The target is a profilin from the fungal family Orbiliaceae, and the binder is a small helical protein of 89 residues.

Target sequence: MSWQSYVDTSLLSSHKIDKAAIFSADGESVWATTPGFNITPETVKFFAANYDSLDSFFSKSTNIGEAKYVCIAQEPAGDGAYLRHGKMGVVIIKTKQALIIAHHPDTVERYDATKVTVALATYLTSVGY

Starting binder, the first baseline: SKRAIKLAKKIFKEMKPVKGDKKKSKKQAKKIAKKLKKELGDITELVAGMIGNFEYFLATAFSDEEEDEEELEELLEEIIRRILRKRNQ

Predicted complex (target, then binder):
Amino acid sequence: MSWQSYVDTSLLSSHKIDKAAIFSADGESVWATTPGFNITPETVKFFAANYDSLDSFFSKSTNIGEAKYVCIAQEPAGDGAYLRHGKMGVVIIKTKQALIIAHHPDTVERYDATKVTVALATYLTSVGY
Amino acid sequence: SKRAIKLAKKIFKEMKPVKGDKKKSKKQAKKIAKKLKKELGDITELVAGMIGNFEYFLATAFSDEEEDEEELEELLEEIIRRILRKRNQ
């Protein structure tokens, strides 16, 4: 299964995630993305570098597209970080080799988006990623 | 913690009357953030940043009248628990 098919089939087809991307864990290489998911390389590297100590996430803001997102939660047991702008949110999960970034629209609740994203992260981990 | 639950409920009650009004939500969020900084005292730059993020969350999330109140209460408790934990570290 290609990296793009993980984005398209595991995330977008759930109808809980409207934009997503998968990067190498260090944030240096894009493996798949949704057209129009405007995340800068600098932002991705910030996520990758600060994931294991989320203090920077909780104290700083991040622009994704034209919207400012702020970290409001750290998910236990590898559920990742959760960033919010209004009713929209972003789930960030770093596995051994991958960094998953999944955006949900204002019509989707955090738990539904997190569950789908965690399911993909769990699968990738189980096959060595 | 009991402190985080009590504070979250208090803040939710303070934001609920302005829910759906963007300007009033921004104003109320600023007031709440200022009170929280005073209540915690001698806070680090990290904790001050976390309170700034909290202010932004309150202003943007409560500006929408259709935002789910149960989800808002859960998020408030999570944010406040994190702030209080880092304040005590």

Structures and verdicts alike are computed, not measured: each mutant is judged by its modelled complex with the target and by how convincing the interface looks there, so whether any of these proteins really binds is unknown.

Should I expect p.Met50Gln with p.Asp68Leu to boost binding? No, expect a decline: the mutant is predicted to bind worse than the baseline. In the baseline, binder Met50, on the third helix, packs against target Phe58. Binder Asp68, in the loop before the fourth helix, sits near target Glu109, a like charge that leucine would remove. Yet the model finds no dependable placement for the mutant, so its new contacts can't be read. One plausible reason is that glutamine, being polar, suits Phe58 less well than methionine. The two mutations come together, so neither can be blamed alone. The baseline stays.

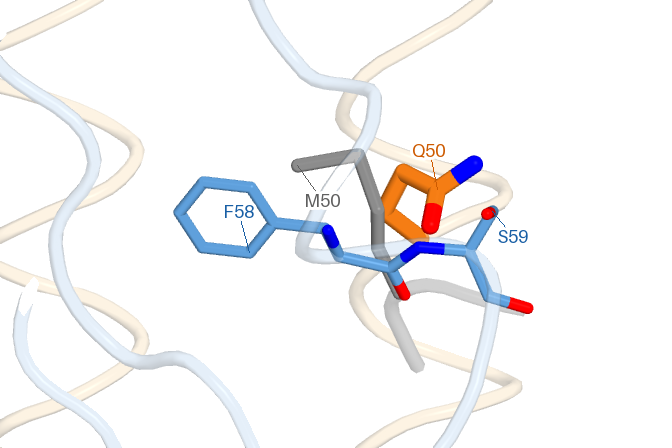
Close-up of p.Met50Gln beside target Phe58 and Ser59, with the old side chain in gray, the new one in orange and the target's residues in blue. These views use one predicted model apiece and draw its polar contacts as dashes; only those that persist from model to model count as bonds in the text.

Is the mutant with p.Glu71Lys and p.Glu78Ser worth pursuing for binding? No, it's predicted to bind worse. Both positions are on the binder's fourth helix, and both glutamates form salt bridges in the baseline: Glu71 with target Arg84, Glu78 with target Arg110. Glu71 also lies close to target Glu109, a mild drawback. The mutant's docking is too uncertain to show what replaces these contacts. Lysine at 71 probably hurts by setting a positive charge near Arg84, though the serine changes at the same time. The baseline is unchanged.

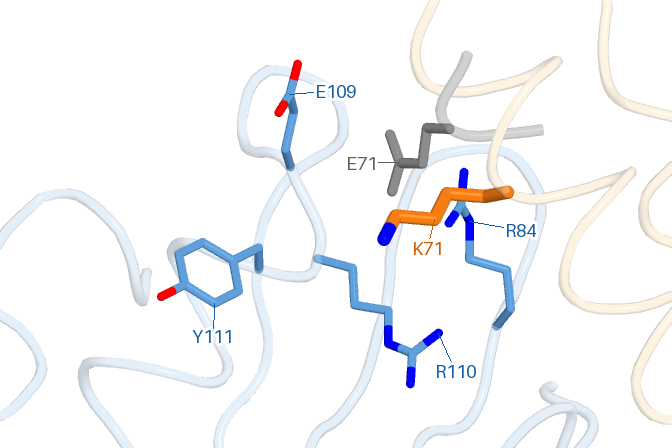
Close-up of p.Glu71Lys, laid onto the earlier design's pose, with target Arg84, Glu109, Arg110 and Tyr111.

What's the verdict on p.Gly49Ala plus p.Glu67Asp? Unfavourable, with weaker binding predicted. Binder Gly49, on the third helix, only grazes target Phe58 and Ser59. Binder Glu67, in the loop, does more: it forms a salt bridge with target Arg84 and packs against target Lys87. Aspartate keeps the charge but is shorter, so it may not span the same distance. That is an inference, since the model gives no trustworthy pose for the mutant, and the added methyl at 49 could matter too. Neither mutation is kept.

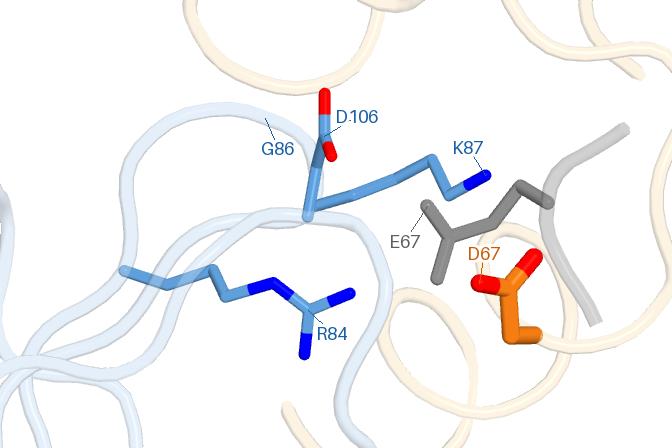
Close-up of p.Glu67Asp, laid onto the earlier design's pose, with target Arg84, Gly86, Lys87 and Asp106.

Tell me whether p.Asn53Asp together with p.Asp64Trp affects how the binder binds the target. It seems to: binding is predicted to weaken. Binder Asn53, on the third helix, hydrogen-bonds through its side chain to the backbone of target Phe58 and Lys60, and packs on Val70. Binder Asp64, in the loop, pairs its charge with target Lys87. Tryptophan can't make that salt bridge, which may be part of the cost. The mutant's complex isn't predicted reliably, so the share due to each mutation stays open. The baseline carries on as before.

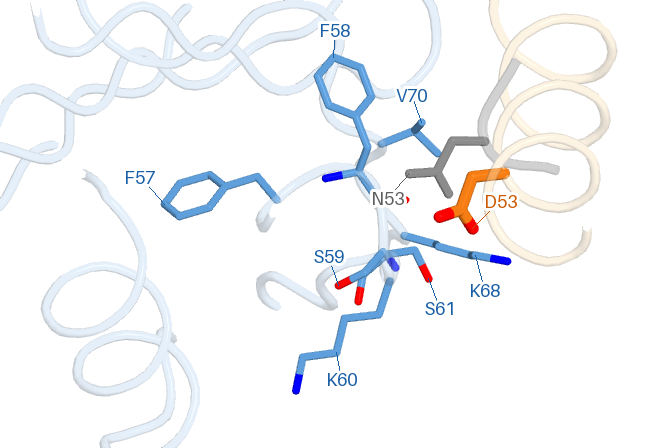
Close-up of p.Asn53Asp with target Phe57, Phe58, Ser59, Lys60, Ser61, Lys68 and Val70.

My supervisor asked me to check this, so I'd be grateful for your help: is the mutant with p.Met50Phe, p.Glu78Gln and p.Arg81Ala a better binder than the baseline? Yes, it's predicted to be the better binder. On the third helix, Met50 touches only target Phe58, while Phe50 packs on Asp55, Phe58 and Ser59. On the fourth helix, Gln78 gives up the salt bridge with target Arg110 and just brushes Ile72, and position 81 has no steady contact before or after. The larger aromatic at 50 is the likeliest source of the gain, but the three mutations aren't separated. All three join the baseline.

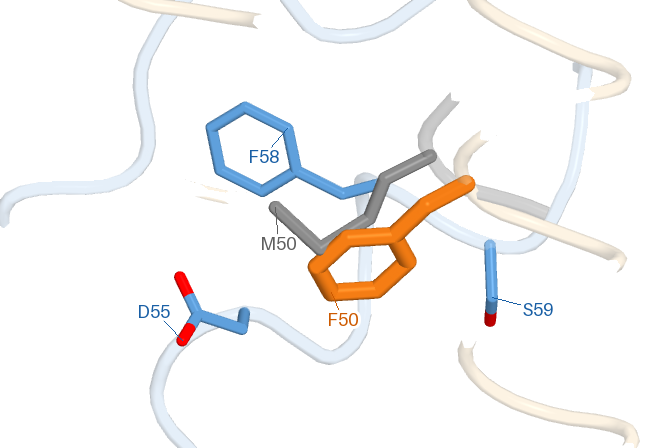
Close-up of p.Met50Phe with target Asp55, Phe58 and Ser59.

How would you classify the mutant with p.Glu71Arg, p.Leu75Ile and p.Arg82Gln: affinity-enhancing, affinity-reducing or neutral? Affinity-reducing, and by a large predicted margin. All three sit on the binder's fourth helix. In the baseline Glu71 pairs with target Arg84, Leu75 packs on Ile72 and Arg82 packs on Phe58. The model can't settle how the mutant docks. Arginine at 71 would face Arg84 with a like charge, which probably contributes; how much the other two add is unknown. None is carried forward.

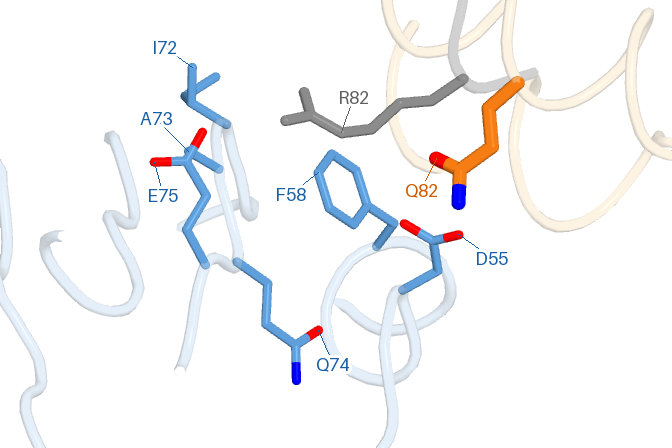
Close-up of p.Arg82Gln, laid onto the earlier design's pose, with target Asp55, Phe58, Ile72, Ala73, Gln74 and Glu75.

Should I expect p.Ala61Pro and p.Ile79Phe to boost binding? No, expect a steep decline, according to the prediction. Binder Ala61, near the end of the third helix, has no steady contact with the target, and Ile79, on the fourth, makes only a light one with target Ile72. Little is lost directly, then, yet the mutant has no believable docked pose. Proline tends to disrupt helices, so it may disturb the binder's own shape. Phenylalanine at 79 can't be judged from this pairing. The baseline stands.

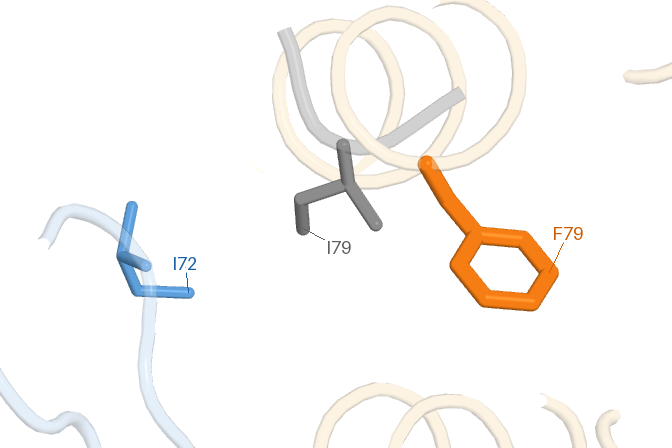
Close-up of p.Ile79Phe, laid onto the earlier design's pose, with target Ile72.

Is the mutant with p.Asn53His, p.Tyr56Val and p.Leu75Ser worth pursuing for binding? No, the prediction is that it binds worse. Three working contacts change at once. On the third helix, Asn53 hydrogen-bonds to the backbone of target Phe58 and Lys60, and Tyr56 packs on Lys68 and Val70 while hydrogen-bonding to His85. On the fourth, Leu75 packs on Ile72. Valine can't replace tyrosine's hydrogen bond, a likely part of the loss. With no clear pose for the mutant, the rest can't be divided up. The baseline keeps all three original residues.

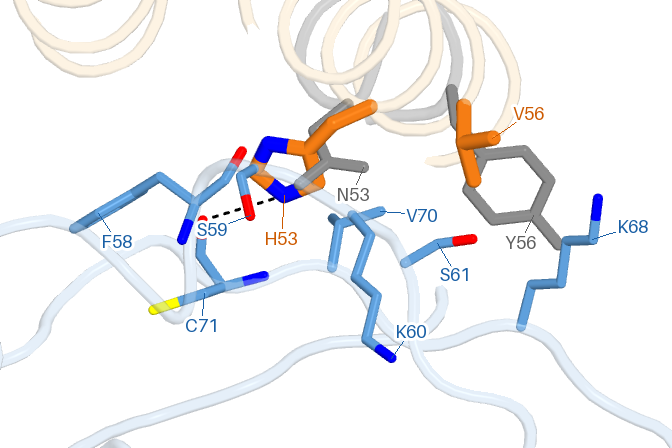
Close-up of p.Asn53His and p.Tyr56Val with target Phe58, Ser59, Lys60, Ser61, Lys68, Val70 and Cys71.

What's the verdict on p.Phe50Met with p.Thr60Asp? Favourable: binding is predicted to improve by a large margin. Position 50 returns to methionine, which still packs on target Phe58 and Ser59 but lets go of Asp55. Farther along the third helix, Thr60 barely meets target His85 and Gly86, whereas Asp60 forms a salt bridge with Arg84 and a hydrogen bond to the backbone of Gly86. Binder Leu46 also gains a hydrogen bond from its backbone to Ser59. The new charge pair with Arg84 probably helps most, though the mutations aren't tested apart. Both enter the baseline.

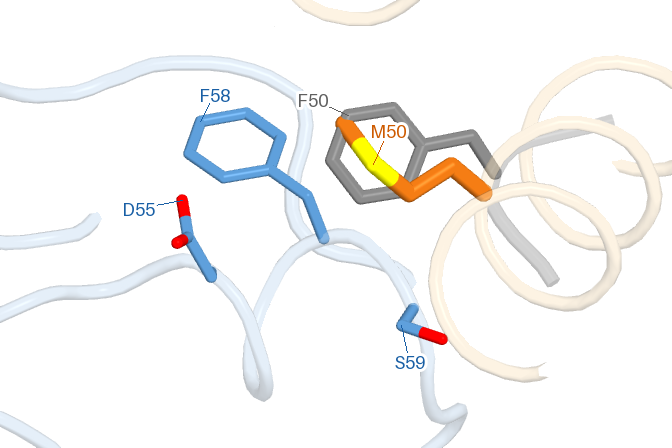
Close-up of p.Phe50Met with target Asp55, Phe58 and Ser59.

Tell me whether p.Phe57His with p.Arg82Leu affects how the binder binds the target. It seems to: binding is predicted to weaken greatly. Binder Phe57, on the third helix, packs on target Ile72 and Arg84, and Arg82, on the fourth, packs on Phe58. Histidine is still aromatic but smaller and more polar, so it may suit Ile72 less well. The mutant's pose is too doubtful to confirm this, and the loss of arginine at 82 may matter as well. Both mutations are dropped.

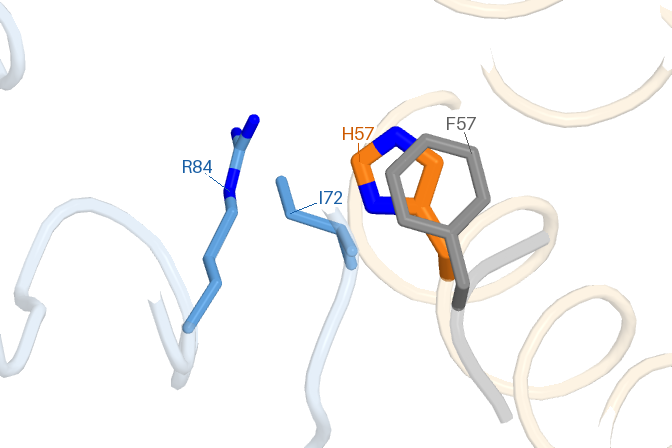
Close-up of p.Phe57His with target Ile72 and Arg84.

Another one for my supervisor: is the mutant with p.Tyr56Glu, p.Ala61Ser and p.Asp64Gln a better binder than the baseline? No, it's predicted to be a much poorer one. Glu56 does gain a salt bridge with target Lys68, but it gives up tyrosine's packing on Val70 and its hydrogen bond to His85. Gln64 loses the salt bridge with Lys87, and Ser61 has no steady contact. Elsewhere, binder Glu67 releases Arg84 while Glu71 picks it up. One new charge pair probably doesn't make up for losing the aromatic ring, but three mutations share the result. The baseline stays put.

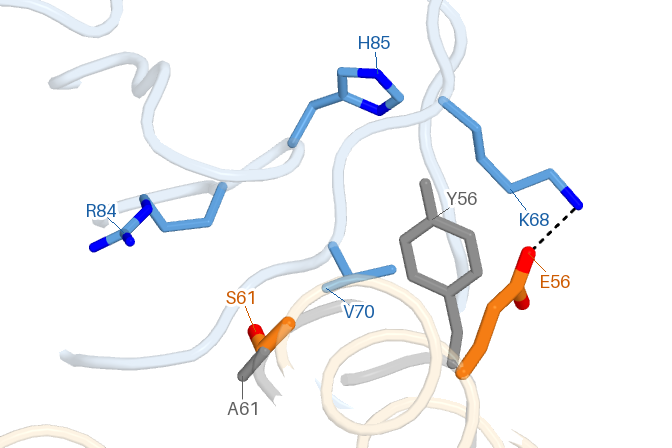
Close-up of p.Tyr56Glu and p.Ala61Ser with target Lys68, Val70, Arg84 and His85.

Would you classify the mutant with p.Ile79Phe and p.Arg82Tyr as affinity-enhancing, affinity-reducing or neutral? Affinity-reducing, with a large predicted drop. Both changes lie on the fourth helix. Phe79 trades target Ile72 for Phe58, and Tyr82 keeps its packing on Phe58 while adding hydrogen bonds to Asp55, at both side chain and backbone. Asn53 gains a hydrogen bond to the backbone of Ser59, and Leu46 loses its own backbone bond to Ser59. On paper that looks like a fair exchange, so the contacts don't explain so large a fall. The baseline keeps Ile79 and Arg82.

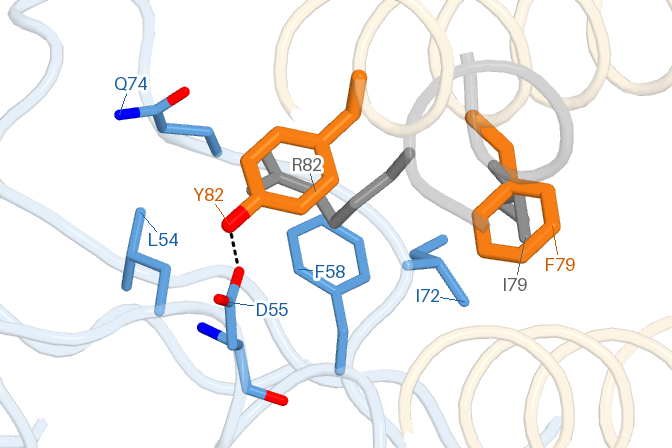
Close-up of p.Arg82Tyr and p.Ile79Phe with target Leu54, Asp55, Phe58, Ile72 and Gln74.

Should I expect p.Leu40Gly, p.Asn53Phe and p.Leu75Glu to boost binding? No, expect a large decline, as predicted. Leu40, on the binder's second helix, has no steady contact with the target. Asn53 hydrogen-bonds to the backbone of target Phe58 and Lys60, and Leu75 packs on Ile72. Phenylalanine's side chain can't form hydrogen bonds of that kind, a probable cost. The model offers no firm pose, and glycine in a helix or a charge at 75 could also do harm. Nothing is carried forward.

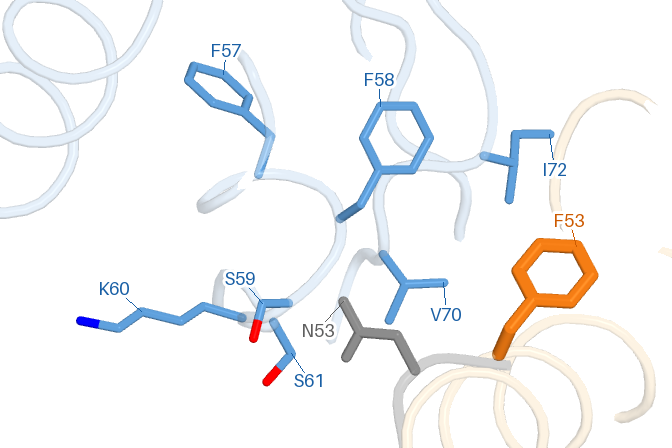
Close-up of p.Asn53Phe, laid onto the earlier design's pose, with target Phe57, Phe58, Ser59, Lys60, Ser61, Val70 and Ile72.

Is the mutant with p.Leu75Gln and p.Ile79Phe worth pursuing for binding? Yes, it's predicted to bind better. On the fourth helix, Gln75 still packs on target Ile72, as leucine does, and adds a hydrogen bond to Arg84. Phe79 moves from Ile72 to Phe58 and Val70, and binder Met50 now also packs on Asp55. Glutamine's mix of length and polarity plausibly lets it serve both neighbours, but the gain belongs to the pair. Both mutations join the baseline.

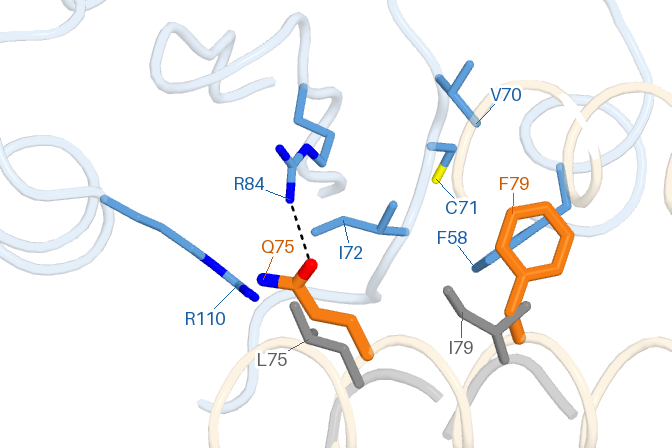
Close-up of p.Leu75Gln and p.Ile79Phe with target Phe58, Val70, Cys71, Ile72, Arg84 and Arg110.

What's the verdict on p.Gly49Ala with p.Glu66Ile? Unfavourable, with much weaker binding predicted. Ala49 now packs on target Ser59, while position 66, in the loop, touches Lys87 only lightly either way. Around them, Asn53 gains packing on Lys60, Arg82 packs on Asp55 and Arg85 forms a salt bridge with Asp55. Against that, Leu46 loses all its contacts with Asp55 and Ser59. Alanine's extra bulk may crowd leucine out, though this is a guess and the second mutation is mixed in. The baseline keeps Gly49 and Glu66.

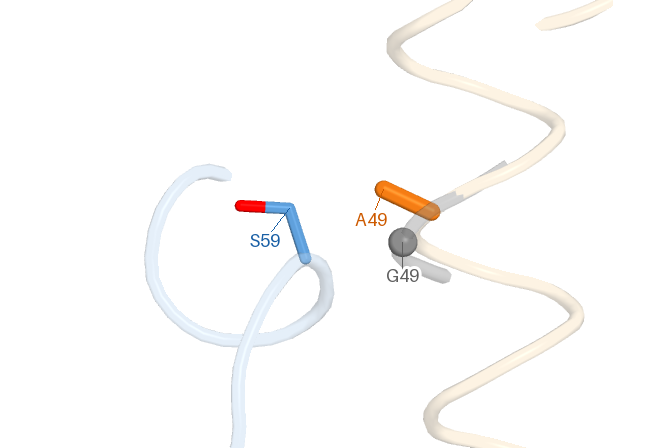
Close-up of p.Gly49Ala with target Ser59.

Tell me whether p.Phe57Trp, p.Glu67Asn and p.Phe79Leu together affect how the binder binds the target. They seem to: binding is predicted to weaken greatly. Trp57 keeps target Ile72 but loses Arg84. Asn67 has no steady contact where Glu67 had a salt bridge with Arg84 and packing on Lys87. Leu79 swaps Val70 for Ile72 and keeps Phe58. Asp60's salt bridge with Arg84 goes too, as does Leu46's backbone bond to Ser59. Neutral asparagine can't pair with Arg84, a likely part of the loss. All three mutations are discarded.

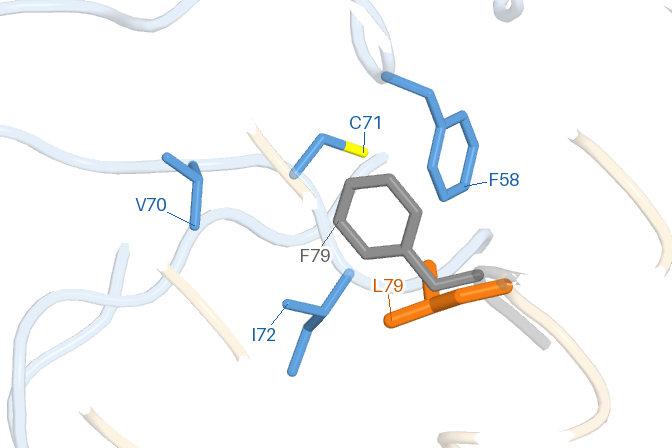
Close-up of p.Phe79Leu with target Phe58, Val70, Cys71 and Ile72.

One more check I'd be grateful for: is the mutant with p.Tyr56Lys and p.Glu66Thr a better binder than the baseline? No, it's predicted to be far poorer. Tyr56 packs on target Lys68 and Val70 and hydrogen-bonds to His85, while Glu66 only skims Lys87. Lysine at 56 would bring a positive charge up to Lys68, which probably repels it. The mutant's docking is unresolved, so this can't be seen directly, and threonine's part is unknown. The baseline holds.

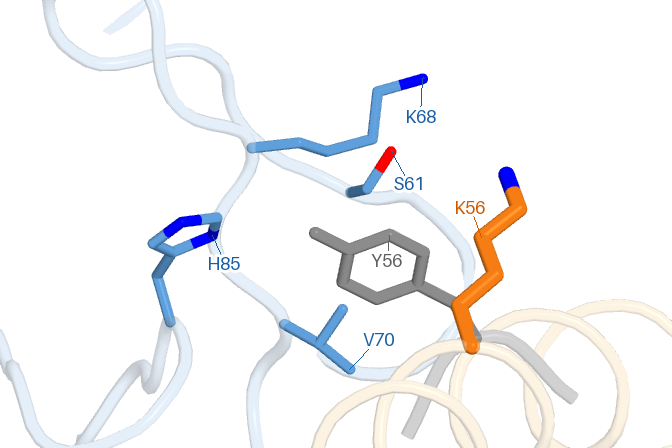
Close-up of p.Tyr56Lys with target Ser61, Lys68, Val70 and His85.

How do you classify the mutant with p.Asp60Leu, p.Arg82Tyr and p.Arg85Lys: affinity-enhancing, affinity-reducing or neutral? Affinity-reducing, again by a large predicted margin. Leu60 packs on target His85 and Gly86 but loses aspartate's salt bridge with Arg84 and its hydrogen bond to the backbone of Gly86. Tyr82 gives up arginine's salt bridge with Asp55, though it hydrogen-bonds there instead and also packs on Leu54 and Phe58. Position 85 has no steady contact in either form. Leu46 lets go of Ser59 as well. Losing two charge pairs is a reasonable explanation, if not a proven one. The baseline isn't altered.

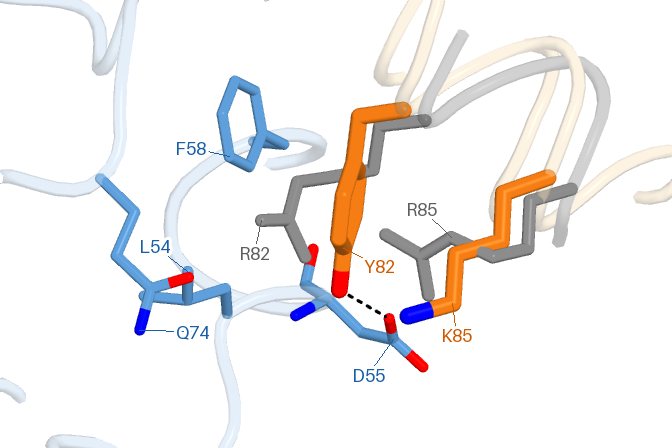
Close-up of p.Arg82Tyr and p.Arg85Lys with target Leu54, Asp55, Phe58 and Gln74.

So which design comes out best? It's the baseline with p.Thr60Asp, p.Leu75Gln, p.Glu78Gln, p.Ile79Phe and p.Arg81Ala relative to the start, with methionine back at 50, and it's predicted to bind far better than the starting design.

Best design: SKRAIKLAKKIFKEMKPVKGDKKKSKKQAKKIAKKLKKELGDITELVAGMIGNFEYFLADAFSDEEEDEEELEEQLEQFIARILRKRNQ

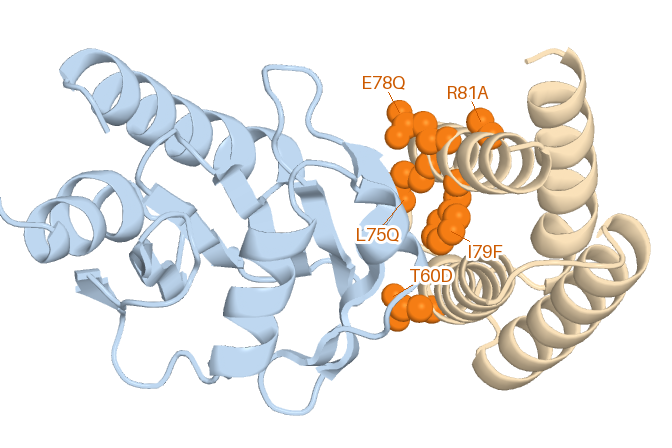
The whole final complex, with the target in pale blue, the binder in pale orange and the side chains that differ from the start as orange spheres.

And what does this target want from a binder? The predictions favor a third helix that meets the target's Phe58 and Val70 region with Met50, Asn53 and Tyr56. Position 50 wants a hydrophobic side chain: methionine and phenylalanine both appear in improved designs, while glutamine appears in a weaker one. Asn53 and Tyr56 are best left alone, since every replacement tried there belongs to a losing mutant. Phe57 looks similar, with neither histidine nor tryptophan doing well in company.

Target Arg84 calls for negative or hydrogen-bonding partners. Asp60, Glu67 and Gln75 supply them, and positive charges at 71 are best avoided. Near target Asp55, the predictions favor positive Arg82 and Lys86; glutamine, leucine and tyrosine at 82 all fall in losing groups. Asp64 seems worth keeping opposite Lys87, and Gly49 worth keeping small.

Position 79 teaches caution. Phenylalanine there loses beside Pro61 or Tyr82 and wins beside Gln75, so its value seems to depend on its partners. Every mutant here combines mutations, so these lessons are leads for testing one change at a time.